Student: The binder covers a broad surface of strands and adjoining loops on a bacterial DUF4178 domain-containing protein.

The target sequence is: MSKGNHHFIFQPGIWLGEGKVKLSISDEELRFFTRWNVKKEKKAVKIPGFQEIEIKGIPEKMCNYFSFYNFGDHDFKVKLENQNIGEVIGEGIIRKDTIAWEFRLNDIGFEGFEFYKLQEDGSYFMHAEYVTQDEYRTVIQGKIWKKSSS

The starting minibinder is: MSSSSFEKISKKKRKEYKKLGFSGRTDKTKKSEKQYSKEEIKELLRIVIKKYGSFALPVFQRYVEEL

Here is the predicted structure of the unmutated complex.
């Protein structure tokens, strides 16, 4: 019996989102939009997740390539990769109303976490923080919801 | 103001994060002596996104500090 199968990374389809980014080097907030595309194949042991992020006013989009794998009852591994830079591997946790993962300090130069809390309406409140070794912090807060008729 | 509310929510979420059993997360946040405008941030982000792609937001402020 799989625990937490209801979470968005296990559901094939499109999730849309929006929120705010706060950087410790500025008093200004940035708005972002995001789109997750989850492609879970039947009986797959590894789940690819593709996340696009658009910062309002910046034409370049960030494309996050995730792999979620090694699922236990309450945990998993996550990989985030970039073709030109490399990859980081992190640890994930599964709970009834929460799915989250962290990356520890790595050679790319950050540590951080992403926390997704399921809401009564089926959307998620998301909160992420990333910290450089010099303690500059990026805080990201938003909401994601499943695209209807997907 | 929105900045104070944002920090309170952030501290609360870090406590929840630690209760989940994650470790190694620092609670310290360094404020830059130079405060960047929104337009300066956007221009620097364009450069960093082209260079770092998916890692841009996690490393952005380190890259700016090295300039």

How do they meet?

Tutor: All structures and binding effects here are predictions, not measurements. With each chain numbered separately, the binder's first helix lies over target Phe113, Phe115 and Glu129. A long loop passes target Arg137 and Ile25, the second helix crosses target Leu30 and Ile58, and a short loop and third helix reach target Phe110 and Tyr136. Each variant is built on the working design, the best so far, and compared with it.

Student: What happens with L45Y+S54Q+V64E?

Tutor: It is expected to be a much weaker binder, and has no reliable placement on the target. In the starting design, binder Leu45 rests against target Ile58, Ser54 against target Asn64, and Val64 against target Ile25. Extra bulk or a charge beside those isoleucines could be costly, but the changes cannot be judged separately.

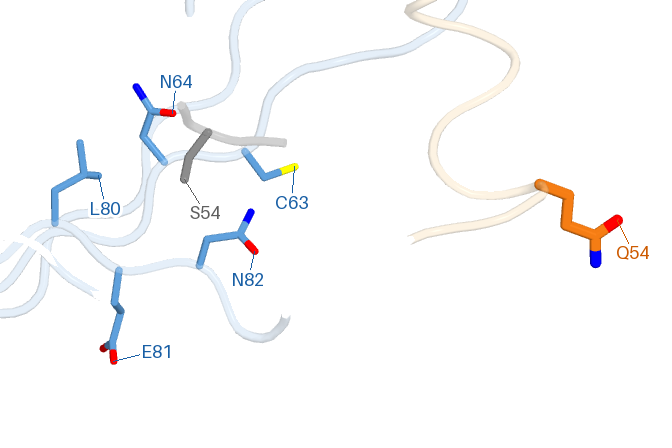
S54Q overlaid on the earlier pose near target Asn64 and Asn82, with the old side chain gray, the new one orange and target residues blue. Here and below, any dashes link polar atoms that lie close in one sampled model; some don't hold up in repeat predictions, and the text doesn't count them.

Student: And F6W+R14I+A56M?

Tutor: This should be about as strong a binder as before, so the starting design stays. In the first helix, binder Trp6 adds a hydrogen bond to target Glu29, while Ile14 still touches target Phe113 but lacks arginine's salt bridge to target Glu129. Binder Met56 trades target Met62 for the patch around Leu80, Ile85 and Phe110. Gains and losses may cancel.

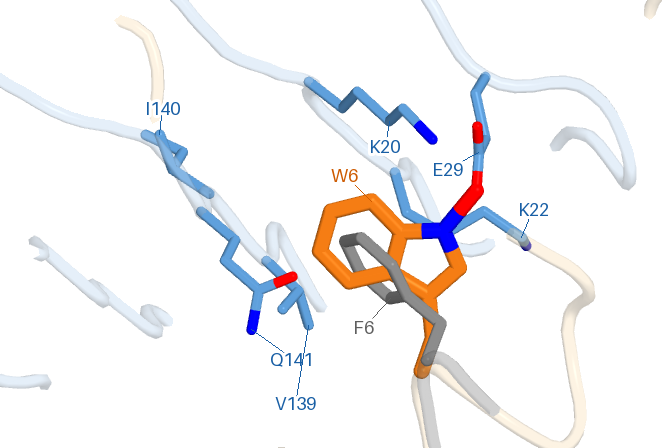
F6W with target Lys20, Lys22, Glu29 and Val139.

Student: What about S10Q+S54V?

Tutor: No real difference in strength is expected, and neither change is kept. Binder Gln10 retains serine's hydrogen bond to target Glu129 and also reaches target His127 and Val139. In the short loop, binder Val54 leaves target Asn64 and only grazes Asn84.

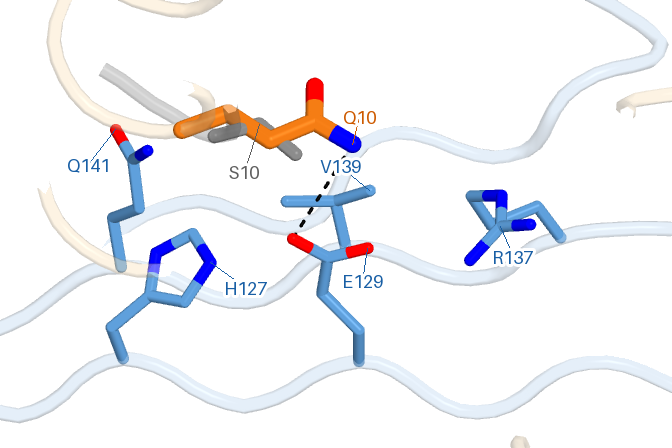
S10Q with target His127, Glu129 and Val139.

Student: How does Q61E fare?

Tutor: It is expected to be an equally strong binder, more or less, and is not adopted. From the third helix, binder Gln61 hydrogen-bonds to the backbone of target Ser24, Ile25 and Arg137, and to the Ser24 and Thr138 side chains. Glutamate has nearly the same shape and keeps all but the Thr138 bond, which may explain the tolerance.

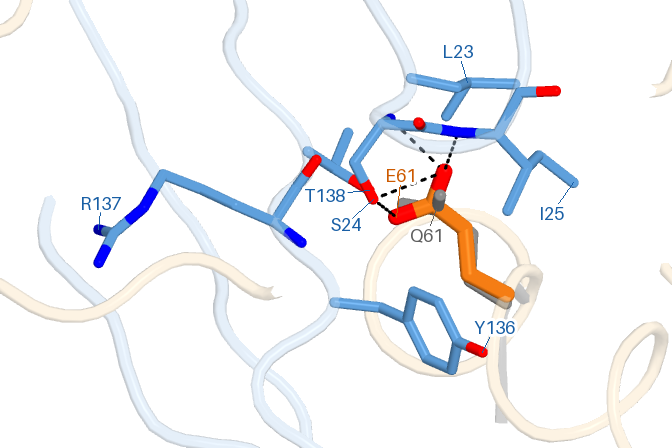
Q61E with target Ser24, Ile25, Arg137 and Thr138.

Student: What does I41E do?

Tutor: We expect a far weaker binder, whose position on the target becomes uncertain. Binder Ile41, in the second helix, nestles among target Leu23, Ile25, Ser26 and Leu30. Burying a carboxylate in this largely hydrophobic spot would strip away its water with little compensation, a likely reason for the loss.

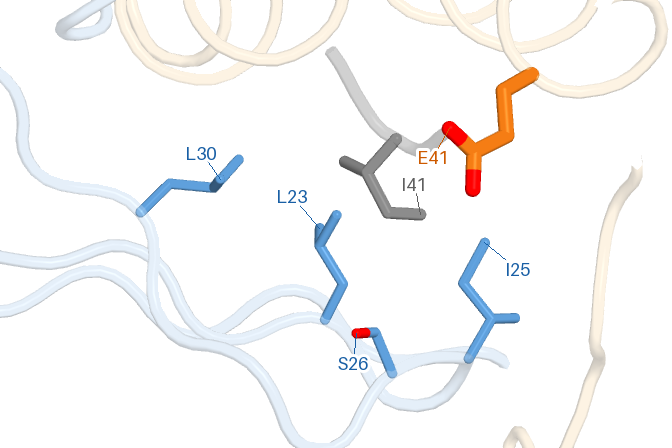
I41E overlaid on the earlier pose, with target Leu23, Ile25, Ser26 and Leu30.

Student: And F6Y+K30N?

Tutor: This is expected to be a stronger binder, and becomes the working design. Binder Tyr6 lies against target Lys20 and Lys22, giving up phenylalanine's contacts with target Val139 and Gln141. In the long loop, binder Asn30 preserves the backbone pairing with target Glu135 and adds a hydrogen bond to the backbone of target Asp134. That bond may steady the loop, though either change could be responsible.

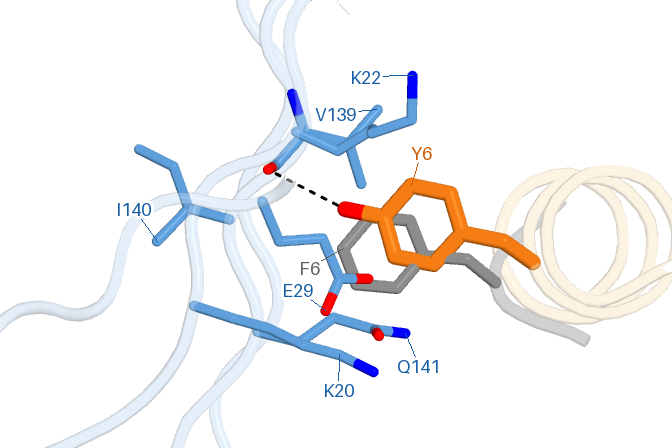
F6Y with target Lys20, Lys22, Val139 and Gln141.

Student: What comes of S23G+S54Y?

Tutor: A weaker binder is expected, so both are dropped. Binder Gly23 cannot make serine's hydrogen bond to target Arg104, and nearby binder Tyr17 loses its bond to target Glu102. Binder Tyr54 spreads from target Asn64 onto Cys63, Glu81 and Asn82, but a wider contact need not offset lost hydrogen bonds or a more flexible loop.

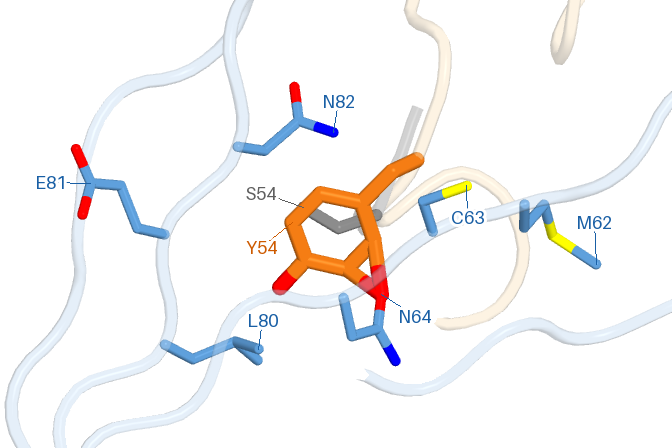
S54Y with target Cys63, Asn64, Glu81 and Asn82.

Student: How about E16I?

Tutor: It is expected to be neither a stronger nor a weaker binder, and is set aside. Glutamate and isoleucine at this first-helix position both lean on target Phe115. Glutamate's carbon stem may already supply what the ring needs.

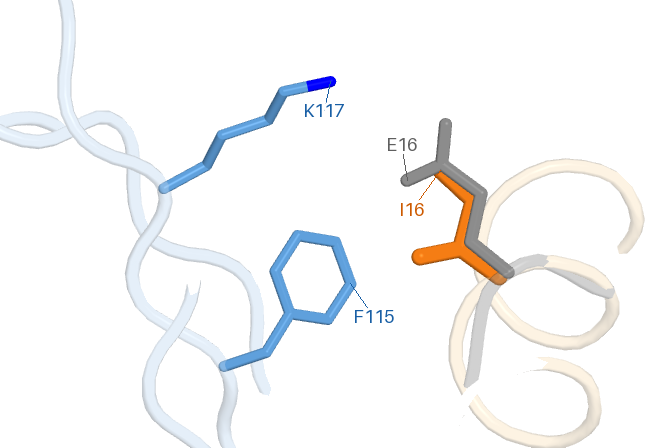
E16I with target Phe115 and Lys117.

Student: What about Y6E+R25L+F55L?

Tutor: The variant is expected to be a stronger binder, and all three changes carry forward. Binder Glu6 forms a salt bridge with target Lys20, despite nearing the like-charged target Glu29. Binder Arg25 only skims target Glu111 in the preceding design, whereas Leu25 settles against target Glu111, Gly112, Phe113, Glu129 and Val131. Binder Leu55 keeps target Leu80 and Ile85 but covers less than phenylalanine. Charge pairing and hydrophobic burial are plausible contributors, though neither is isolated.

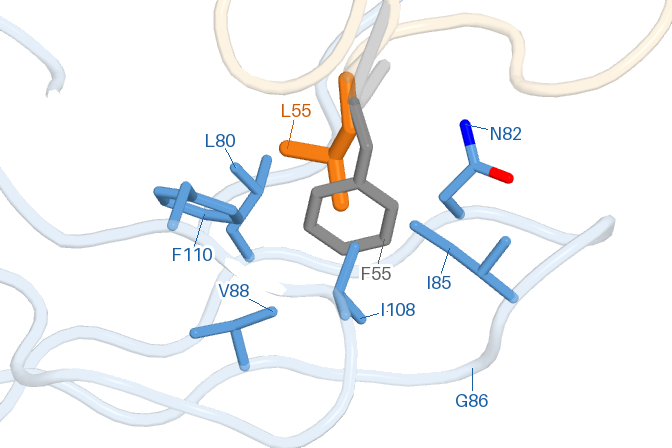
F55L with target Leu80, Ile85, Val88 and Phe110.

Student: And Y17Q?

Tutor: Expect a much weaker binder, with no dependable docked structure. In the first helix, binder Tyr17 sets its ring against target Phe113 and Glu102 and hydrogen-bonds to that glutamate. Glutamine can also form hydrogen bonds, but it is shorter and lacks the aromatic face, so it probably cannot do both jobs.

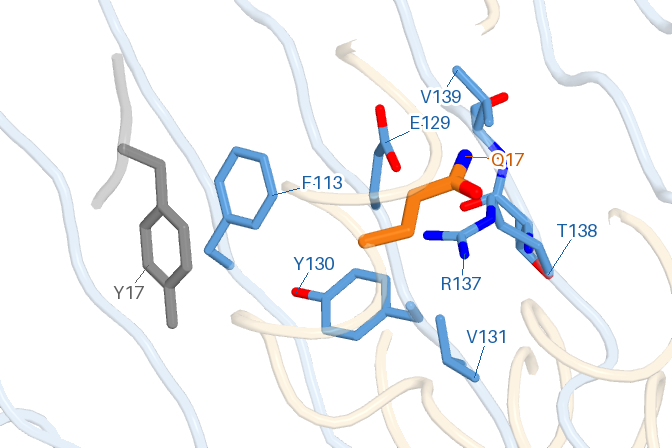
Y17Q overlaid on the earlier pose, with target Phe113, Glu129 and Val131.

Student: What happens with K42E?

Tutor: Its strength as a binder is expected to be essentially unchanged, and lysine stays. In the second helix, binder Glu42 keeps the contact with target Ile58 but loses Leu30, and binder Arg46 loses its salt bridge to target Glu60. Neither that bridge nor the charge at binder position 42 seems decisive.

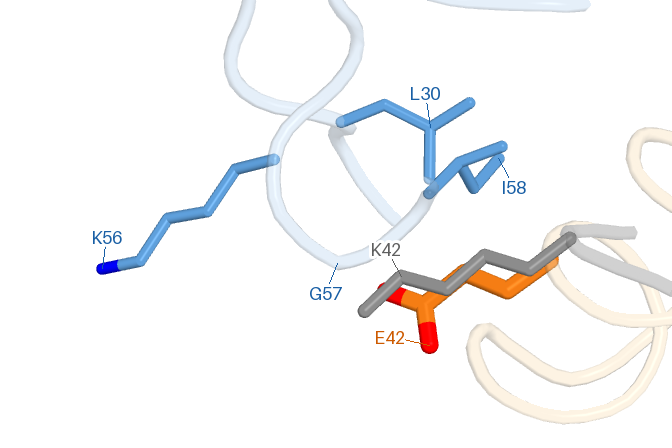
K42E with target Leu30 and Ile58.

Student: How does K28A+S32Q+F60R do?

Tutor: It is expected to be a far weaker binder, and the predictions cannot place it with confidence. In the working design, binder Lys28 lies along target Glu135, Ser32 touches target Ile25 and Tyr136, and Phe60 meets target Leu23. Putting arginine's charge beside that leucine is one suspect, but the long-loop changes could matter too.

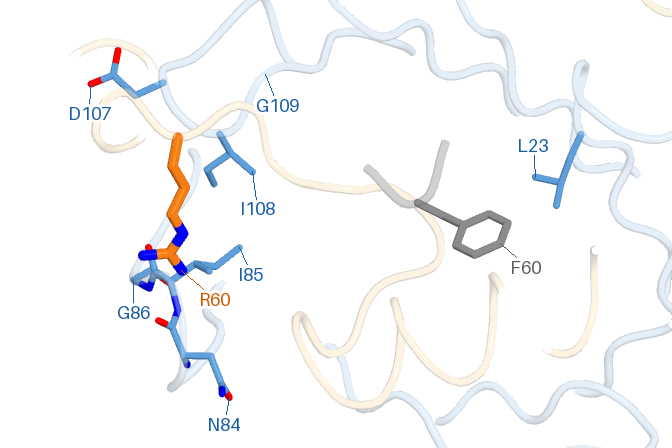
F60R overlaid on the earlier pose, with target Leu23, Ile85 and Ile108.

Student: And D27S+Y52W?

Tutor: A much weaker binder is the expectation. Binder Asp27, in the long loop, only brushes target Arg137, and serine makes no lasting contact. Ending the second helix, binder Tyr52 touches target Ile85 and bonds through its backbone to target Asn82; tryptophan loses both interactions. Binder Asn30 also loses its bond to target Asp134. The larger ring may fit poorly, or the aspartate may help shape its loop.

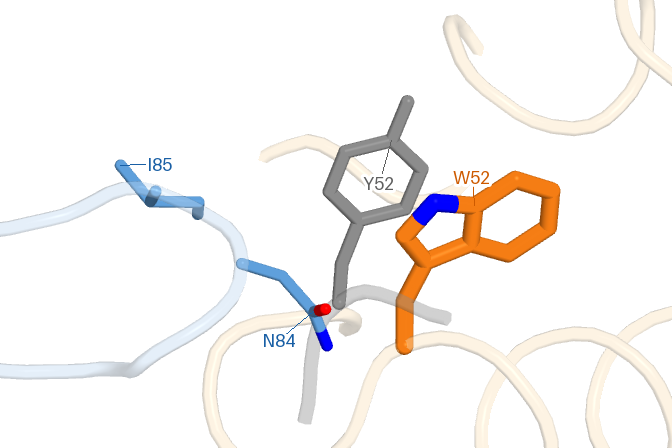
Y52W with target Asn84 and Ile85.

Student: What does L57V do?

Tutor: It should be a binder of similar strength, so leucine remains. In the short loop, binder Val57 keeps the contact with target Met62 and the backbone hydrogen bond to target Thr138, but no longer reaches target Val21. That extra reach appears dispensable.

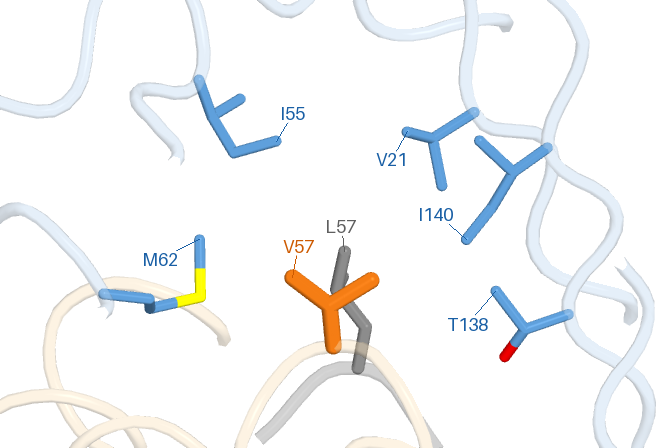
L57V with target Val21, Met62 and Thr138.

Student: What about E6H+R14H+K38M?

Tutor: This one is expected to be a weaker binder, and is discarded. Binder His6 loses the salt bridge to target Lys20, and His14 replaces the salt bridge to target Glu129 with a hydrogen bond. Binder Met38 still touches target Glu28 and Leu30 but lacks lysine's bond to the target Glu29 backbone. These polar losses may add up, although the earlier variant containing R14I suggests the Glu129 bridge is not essential.

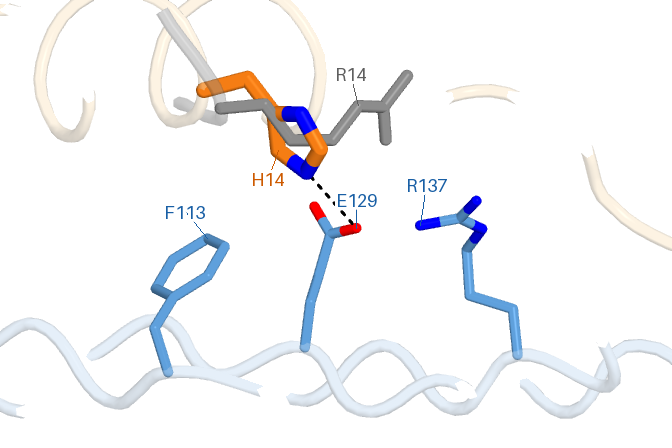
R14H with target Phe113, Glu129 and Arg137.

Student: And S32P?

Tutor: With this change we expect a stronger binder, and it joins the working design. Binder Pro32 touches target Ile25 and Tyr136 just as serine does, while binder Asn30 gains a backbone hydrogen bond to target Ser24. Proline's nonpolar ring suits those neighbors, and its restricted backbone may hold the long loop in a shape that fits.

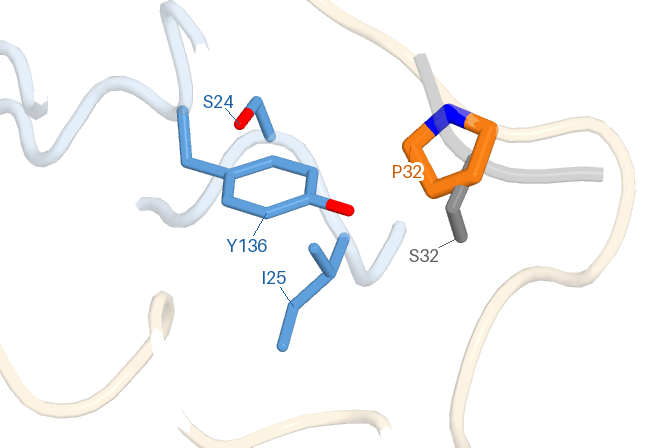
S32P with target Ser24, Ile25 and Tyr136.

Student: How does S37M+F60M fare?

Tutor: It is expected to be a weaker binder, so neither change stays. Binder position 37, just before the second helix, hardly meets the target with either residue, and binder Met60 still touches target Leu23. However, binder Asn30 and Gln35 lose their hydrogen bonds to target Ser24. The loop may be disturbed indirectly, but the contacts do not show by which change.

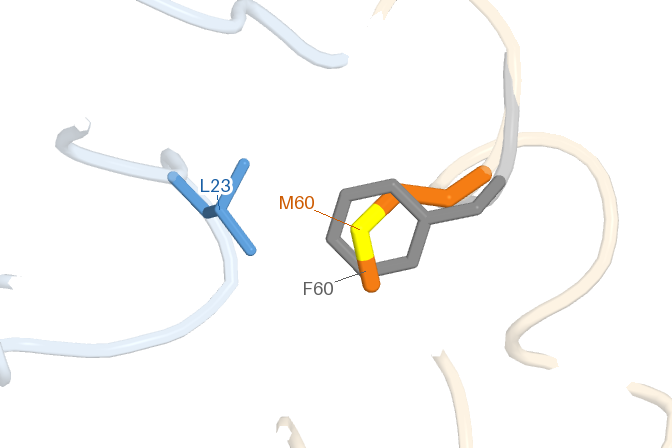
F60M with target Leu23.

Student: What comes of R14Y+K28R+G53Y?

Tutor: The expected result is a much weaker binder that finds no trustworthy position on the target. Tyrosine at binder position 14 removes the charge paired with target Glu129, while K28R keeps the charge beside target Glu135. Binder Gly53 sits in the short loop close to target Met62, Asn82 and Asn84, where a ring might crowd the target or strain the backbone. The cause remains unresolved.

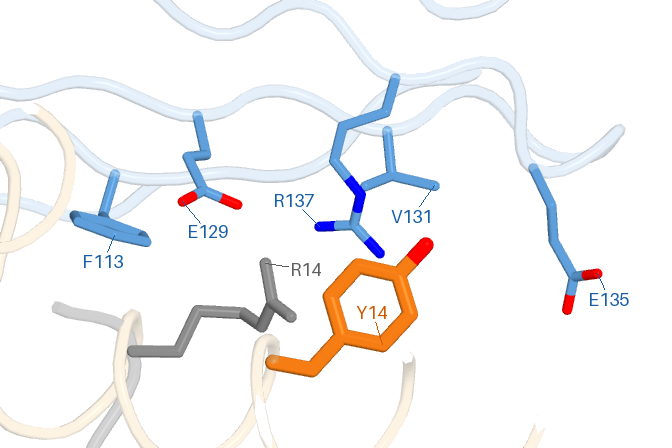
R14Y overlaid on the earlier pose, with target Phe113, Glu129 and Arg137.

Student: And K31Y?

Tutor: It is expected to be a stronger binder, and becomes the working design. In the long loop, binder Lys31 forms a salt bridge with target Asp27, whereas Tyr31 rests against target Ser24. Exposed salt bridges often contribute little, and the ring may help seat the loop, but these contacts alone do not explain the gain.

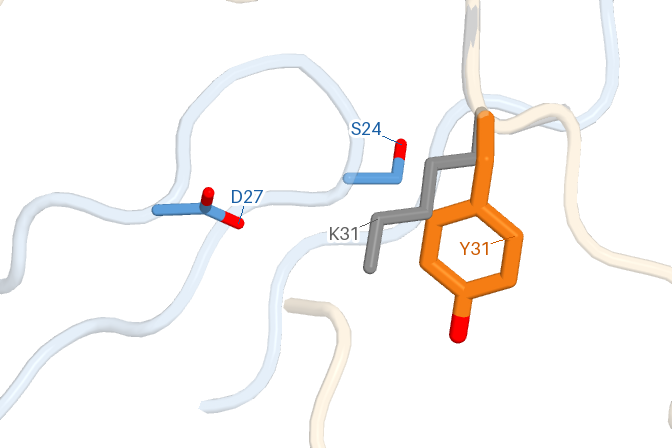
K31Y with target Ser24 and Asp27.

Student: Which design is best overall?

Tutor: The one carrying F6E+R25L+K30N+K31Y+S32P+F55L. It is expected to be a much stronger binder than the start, and its interface is confidently predicted.

Its sequence is: MSSSSEEKISKKKRKEYKKLGFSGLTDKTNYPEKQYSKEEIKELLRIVIKKYGSLALPVFQRYVEEL

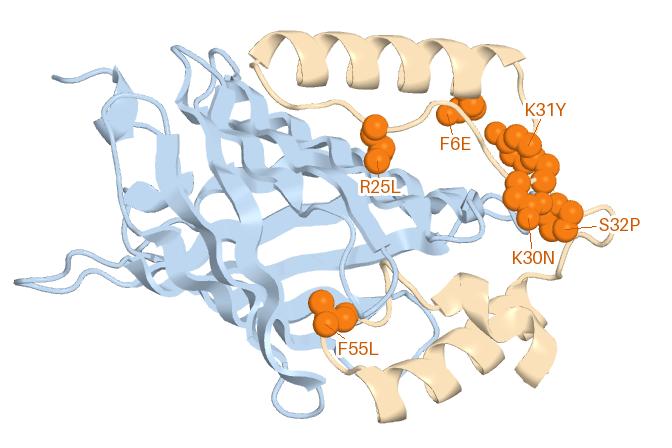
The final complex, with the target pale blue, the binder pale orange and the side chains that differ from the start as orange spheres.

Student: So what does this target want from a binder?

Tutor: The predictions favor hydrophobic anchors with well-placed polar bonds around them. The clearest cases are binder Ile41, a nonpolar side chain among target Leu23, Ile25 and Leu30, and binder Tyr17, an aromatic ring on target Phe113 that also bonds to Glu102. In the long loop, they favor a rigid Pro32 against target Ile25 and Tyr136, and Tyr31 beside target Ser24.

Other preferences come from combined changes and are less certain: glutamate at binder position 6 facing target Lys20, leucine at 25 over target Phe113 and Val131, asparagine at 30 bonding to the target Asp134 backbone, and leucine at 55 against target Leu80 and Ile85. Keeping binder Ser23, Tyr52 and Phe60 also looks prudent. Binder positions 16, 42, 57 and 61 each tolerate the substitution tried.

The predictions argue against a charge at binder position 41, losing the ring at 17, and, more tentatively, disturbing the long loop's hydrogen bonds. Bulk for its own sake is not favored either, since several variants with larger side chains gain contacts without being expected to bind more strongly.